Mutations in a minibinder designed against Paenibacillus RimI

A methionine lay at the heart of the site, on a strand flanked by hydrophobic side chains and several arginines. The target was the ribosomal protein S18 acetylase RimI from Paenibacillus, and the binder was a 63-residue miniprotein. All structures and binding outcomes were computed, and none was checked by experiment.

Target sequence: MIRLRRPALDDEAIIQLVKRELLPHSHLTASHEQLLKEIPERLKVGPTYVAVDRHNRAIGFVHVYVREGTLIIDMLAVAQDSQHRGIGRQLMRKAEQYGKYKRCAQARMMVDYGNVQAERFYERRGYRFIRFVPAVVCHEMGKKL

Starting binder: MRVVEETRPFRKDGREYPLEVTYRYRDGRVPIEVEVPADLKLTRPDAFTILFAAEARARELFP

In silico complex, binder last:
Amino acid sequence: MIRLRRPALDDEAIIQLVKRELLPHSHLTASHEQLLKEIPERLKVGPTYVAVDRHNRAIGFVHVYVREGTLIIDMLAVAQDSQHRGIGRQLMRKAEQYGKYKRCAQARMMVDYGNVQAERFYERRGYRFIRFVPAVVCHEMGKKL
Amino acid sequence: MRVVEETRPFRKDGREYPLEVTYRYRDGRVPIEVEVPADLKLTRPDAFTILFAAEARARELFP
């Protein structure tokens, strides 16, 4: 099930998903503890959709925002034991629906350099490589909506 | 192919950093390259800020 984020219910699980699924791929120089403390504030700039299990616990999320007619897919993570079950695809579909509702012309994201599995996942959804961004050590990818 | 190079300011944490931006107009497209100073630590949102500003500038240079 995909629903909107409820901060009091979901934010601890979202922070754990970032810690476990995103930070191991990160090339950022800031401390992981500092990055995790900033997550609740970062989530305020746009909607977050959560995938929940039968106990209403968040097992995946996608956070997005809109900038200059572009949907930015800021963070996407799915719990390791729930991967390969189509949850990432469902979250991405929801994110893209939001972008279309906001009349975005395109969606863009950054994928940490070396995260080949994530890059392949986005490619299967029609995202294409745009450029390498050295300052954040990421591949920028994008798709017209 | 037309090439434009310029230095553009980027402000972060009360400091101003020079960004070296190269625009390459070819076949109706404008590939953009941005060099940032080594001491500038960017977040992903910062990187999008820089890239969108550069894209807007490219539209001014090659309407």

In the starting model, a binder helix placed Arg44, Ala47 and Phe48 against that methionine, target Met110, while binder loop residues Val36 and Leu42 rested on target Ala135. Each mutant was made from, and compared with, the running best, initially this design.

(1) With alanine in place of Pro45, aspartate in place of Phe48 and valine in place of Glu55, computed binding went down. Phe48 had lain against target Ile72, Arg108, Met109, Met110 and Glu140, and Glu55 had formed salt bridges with target Arg108 and Arg131. Pro45 had only grazed the surface. The mutant could not be placed reliably, and the three effects were inseparable.

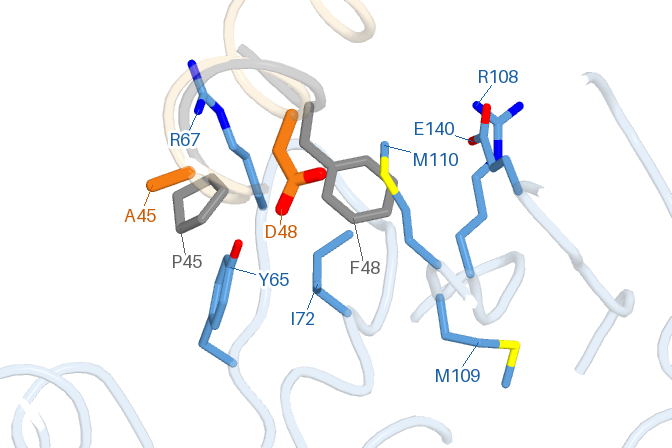
Asp48 and Ala45 overlaid on the earlier pose near target Tyr65, Ile72 and Met110, with old side chains gray, new ones orange and target residues blue. The close-ups each come from a single predicted structure, whose polar contacts are dashed; some don't hold up in repeat predictions, and the text doesn't count them.

(2) Leucine in place of Phe48 decreased predicted affinity and left the binding geometry uncertain. Leucine is also hydrophobic, so the patch around target Ile72 and Met110 probably needed the breadth of an aromatic ring.

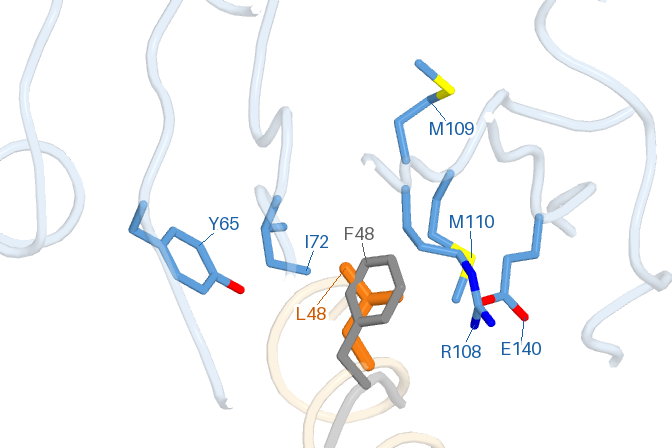
Leucine in place of Phe48, with target Ile72, Arg108 and Met110.

(3) Tyrosine in place of Leu42 made the modelled interface deteriorate. No dependable pose emerged, but the loop's contact with target Ala135 may have left too little room for a rigid ring.

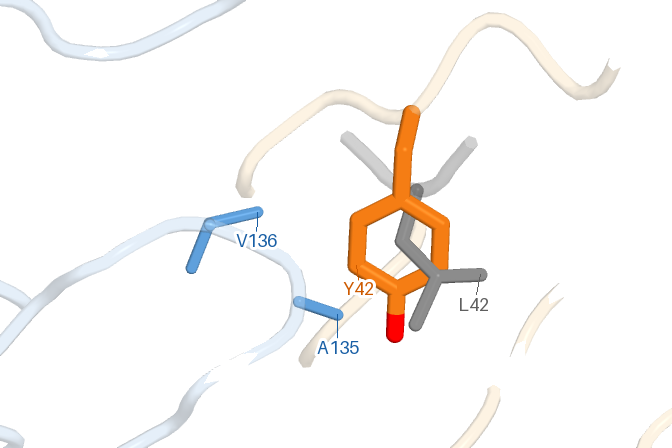
Tyrosine in place of Leu42, with target Ala135 and Val136.

(4) Tyrosine in place of Glu55 lowered computed binding. The mutant's placement was unresolved, but a neutral side chain could not form the salt bridges to target Arg108 and Arg131, a likely cause.

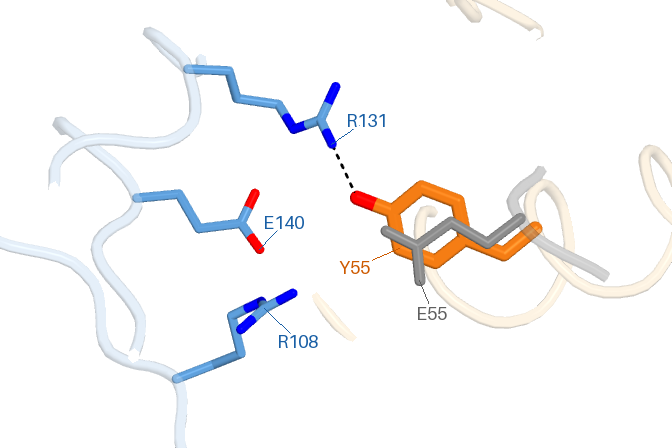
Tyrosine in place of Glu55, with target Arg108, Arg131 and Glu140.

(5) With asparagine in place of both Arg44 and Phe48, predicted affinity decreased, and no convincing complex formed. Arg44 had hydrogen-bonded to the backbone of target Met110 and paired with target Asp112. Judging from mutant 2, losing the ring at position 48 could have been enough.

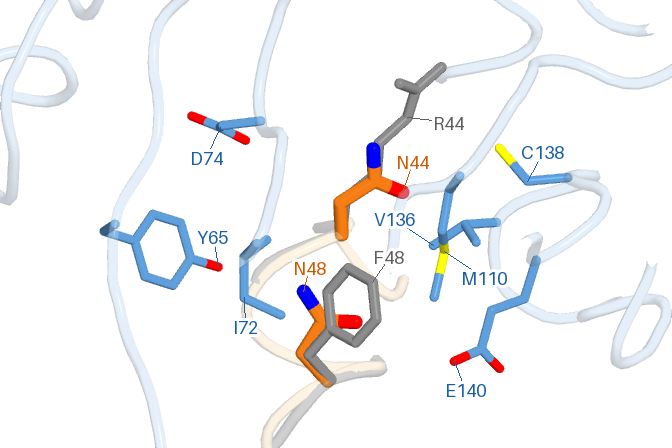
Asn44 and Asn48 overlaid on the earlier pose, with target Ile72, Met110 and Val136.

(6) Glutamate in place of Leu42, valine in place of Ala47 and aspartate in place of Leu51 together sent computed binding down. On the target, Leu42 had touched Ala135, Ala47 had met Met110 and Val136, and Leu51 had lain along Arg131. Lost hydrophobic contact and crowding were both plausible, with no trustworthy pose to distinguish them.

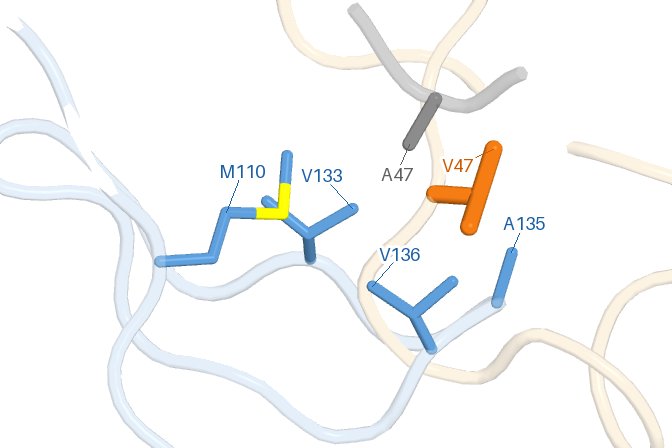
Valine in place of Ala47, overlaid on the earlier pose near target Met110 and Val136.

(7) With isoleucine in place of Thr49, the modelled interface improved. This helix position gave up a hydrogen bond to target Arg67 but stayed in contact with it. Isoleucine may have suited the arginine's aliphatic stem, or the helix itself, better than threonine. The mutant became the running best.

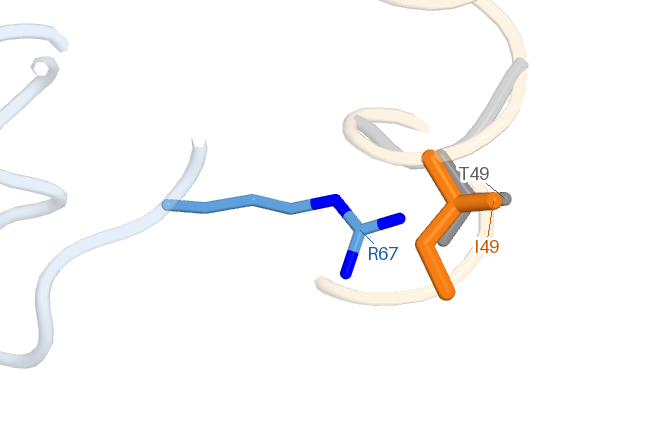
Isoleucine in place of Thr49, with target Arg67.

(8) Arginine in place of Ala47 decreased predicted affinity sharply, and the binder found no reliable position. The alanine methyl had been tucked against target Met110 and Val136, a space presumably too tight and nonpolar for a long, charged side chain.

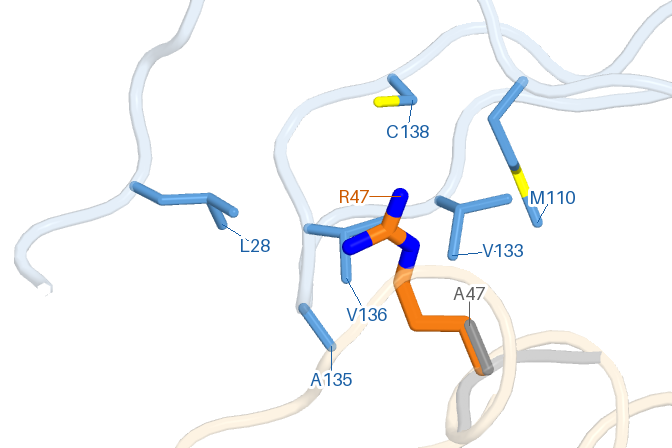
Arginine in place of Ala47, overlaid on the earlier pose near target Met110, Val133 and Val136.

(9) With glutamine in place of Arg44, computed binding went up. The salt bridge to target Asp112 and the hydrogen bond to the Met110 backbone disappeared, but glutamine still met target Met110 and Cys138 and added Val136. Binder Pro45 also reached target Arg42, while binder Leu42 drew away from Ala135. A shorter, neutral side chain perhaps fitted these largely nonpolar neighbours better. Gln44 was carried forward.

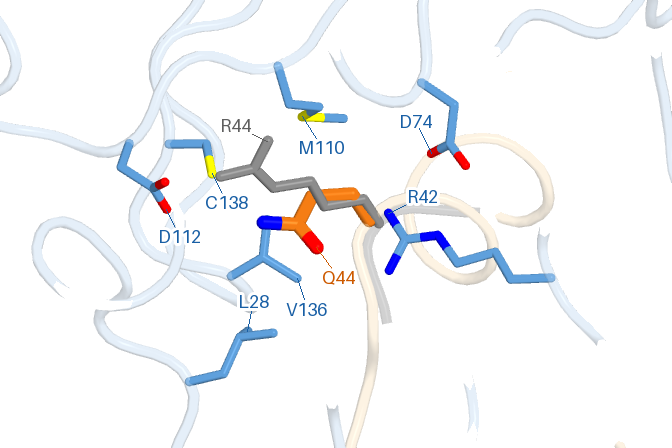
Glutamine in place of Arg44, with target Met110, Asp112, Val136 and Cys138.

(10) Tyrosine in place of Leu42, methionine in place of Phe48 and proline in place of Ile49 made the modelled interface deteriorate severely, leaving no credible pose. Tyr42 had already been unfavorable alone. In addition, methionine removed the ring from target Met110, and proline may have distorted the helix beside target Arg67.

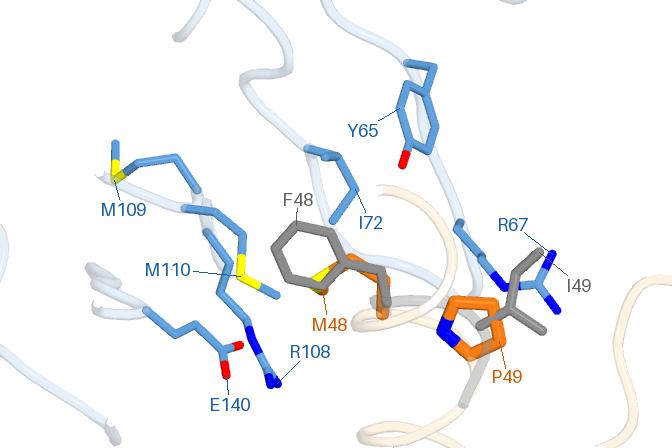
Met48 and Pro49 overlaid on the earlier pose, with target Arg67, Ile72 and Met110.

(11) Tyrosine in place of Leu51 increased predicted affinity. Both side chains reached from the helix to target Arg131 and Val133, so no new partner explained the gain, although a ring may cover an arginine more fully. Binder Leu42 regained target Ala135, and binder Pro45 left target Arg42. This mutant became the running best.

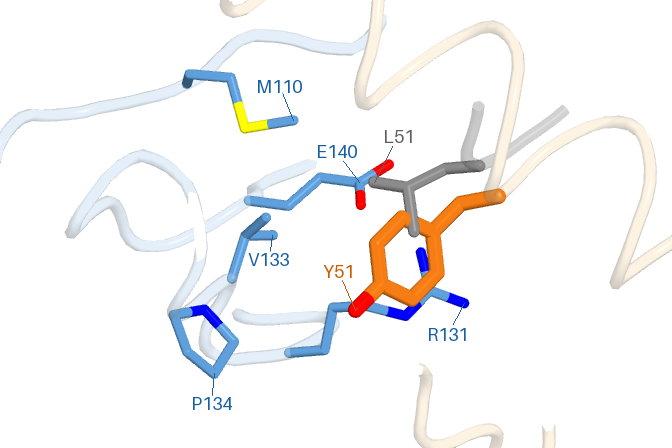
Tyrosine in place of Leu51, with target Arg131 and Val133.

(12) Aspartate in place of Ile49 left computed binding essentially unchanged. A salt bridge to target Arg67 replaced the nonpolar contact, and binder Gln44 lost target Cys138. The arginine seemed to accept either kind of partner, and Ile49 stayed.

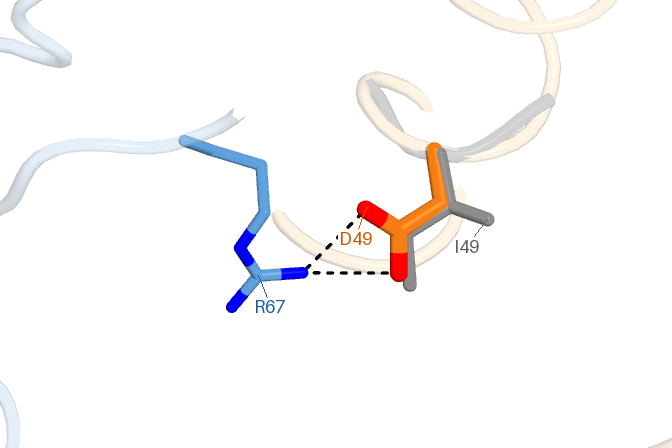
Aspartate in place of Ile49, with target Arg67.

(13) With tyrosine in place of Phe48, predicted affinity held about level. The ring kept target Ile72 and Met110 and added a hydrogen bond to the Met110 backbone, but lost Arg108, Met109 and Glu140, while binder Gln44 lost target Cys138. Gains and losses apparently cancelled, and Phe48 was retained.

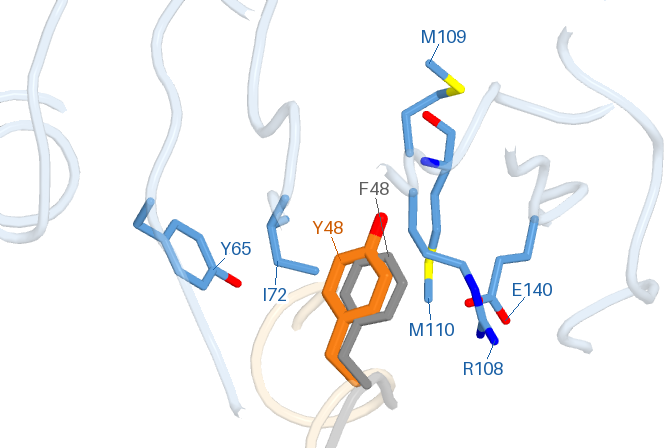
Tyrosine in place of Phe48, with target Ile72, Met110 and Glu140.

(14) Glutamine in place of Pro45, together with leucine in place of Phe52, improved the modelled interface. Proline had only brushed target Tyr65, whereas glutamine lay against it and hydrogen-bonded to target Asp74. Leu52 kept target Arg67 but gave up Thr70, Ile72 and Arg108. Both mutations were carried forward, with their separate contributions unknown.

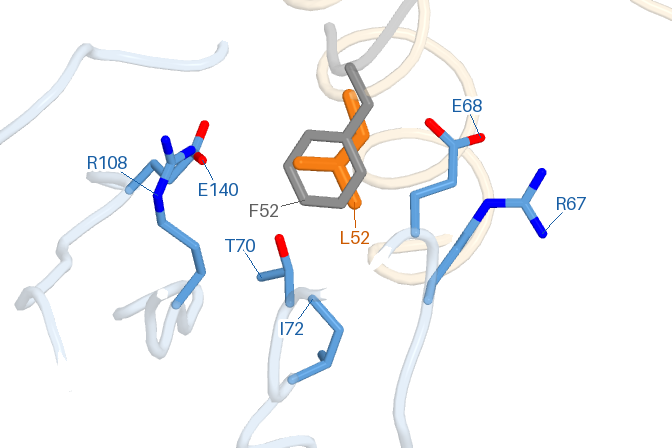
Leucine in place of Phe52, with target Arg67, Thr70, Ile72 and Arg108.

(15) Methionine in place of Leu42 made little difference to computed binding. It preserved the contact with target Ala135, although binder Val36 lost that residue and binder Ala47 lost target Val136. A flexible hydrophobic side chain appeared tolerable here, but the running best kept leucine.

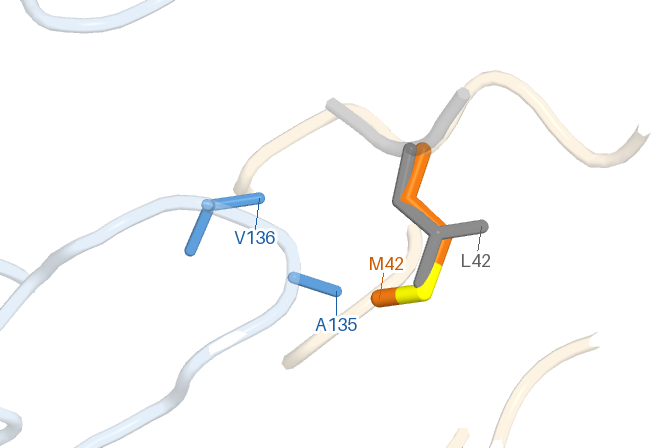
Methionine in place of Leu42, with target Ala135 and Val136.

(16) With alanine in place of Pro31, isoleucine in place of Leu42 and methionine in place of Thr43, predicted affinity increased. Ile42 added target Val136 to Ala135. Thr43 had merely skimmed Val136, whereas Met43 reached target Leu28 and Leu35. Position 31, on a binder strand, made no lasting contact in either form, and binder Ala47 lost target Val136. The loop's wider hydrophobic footprint plausibly helped, though no mutation was tested alone. All three entered the running best.

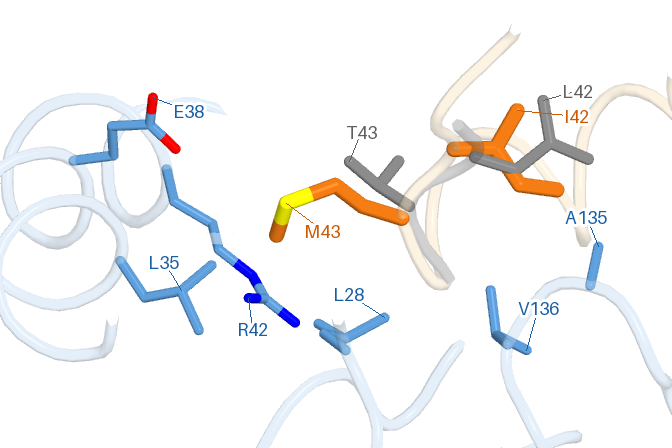
Binder Ile42 and Met43, with target Leu28, Leu35, Ala135 and Val136.

(17) Valine in place of both Met43 and Gln45, with tyrosine in place of Leu52, sent computed binding far down. Val43 lost target Leu35 and scarcely reached Leu28, binder Val45 only grazed target Tyr65, and binder Gln44 lost target Val136. Tyr52 met target Glu68 and Thr70 and hydrogen-bonded to the Glu68 backbone. The valines' short reach was a plausible cause, but the tyrosine could also have contributed.

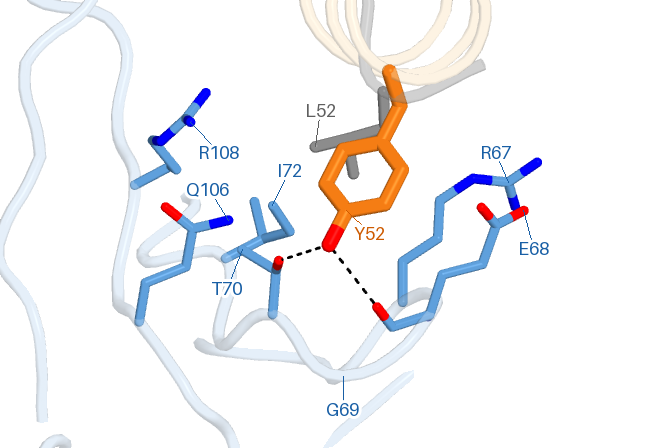
Tyrosine in place of Leu52, with target Arg67, Glu68 and Thr70.

(18) With arginine in place of Leu52, the modelled interface deteriorated greatly. Leucine had rested on target Arg67, near Arg108, so charge repulsion was a reasonable inference, although the mutant's pose was too uncertain to confirm it.

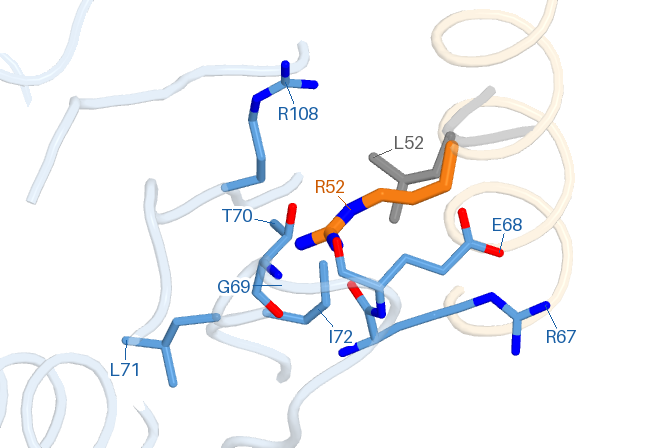
Arginine in place of Leu52, overlaid on the earlier pose near target Arg67 and Arg108.

Mutant 16 was the best design overall: MRVVEETRPFRKDGREYPLEVTYRYRDGRVAIEVEVPADLKIMQQDAFIIYLAAEARARELFP

It differed from the start by Ala31, Ile42, Met43, Gln44, Gln45, Ile49, Tyr51 and Leu52. Its interface was modelled with confidence, and its predicted affinity was far higher than that of the starting binder.

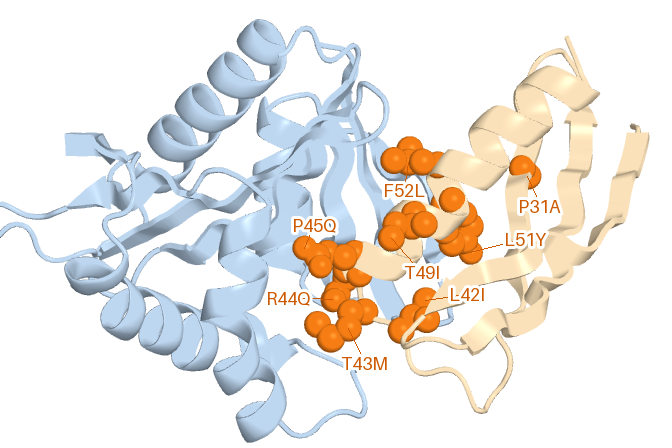
The final complex, with the target pale blue, the binder pale orange and side chains that differ from the start as orange spheres.

The predictions favored a binder helix with an aromatic ring at position 48, either phenylalanine or tyrosine, over target Ile72 and Met110. The surrounding target arginines were best served by Glu55 against Arg108 and Arg131, Tyr51 against Arg131, and isoleucine or aspartate at position 49 against Arg67. Glutamine was preferred to arginine at binder position 44. Gln45 on target Tyr65 and Leu52 on Arg67 were favored as a pair. Hydrophobic loop residues were likewise favored in combination, with Ile42 on target Ala135 and Val136, and Met43 on target Leu28 and Leu35. The predictions argued against removing the ring at binder position 48, placing tyrosine at 42 or 55, and especially placing arginine at 47 or 52.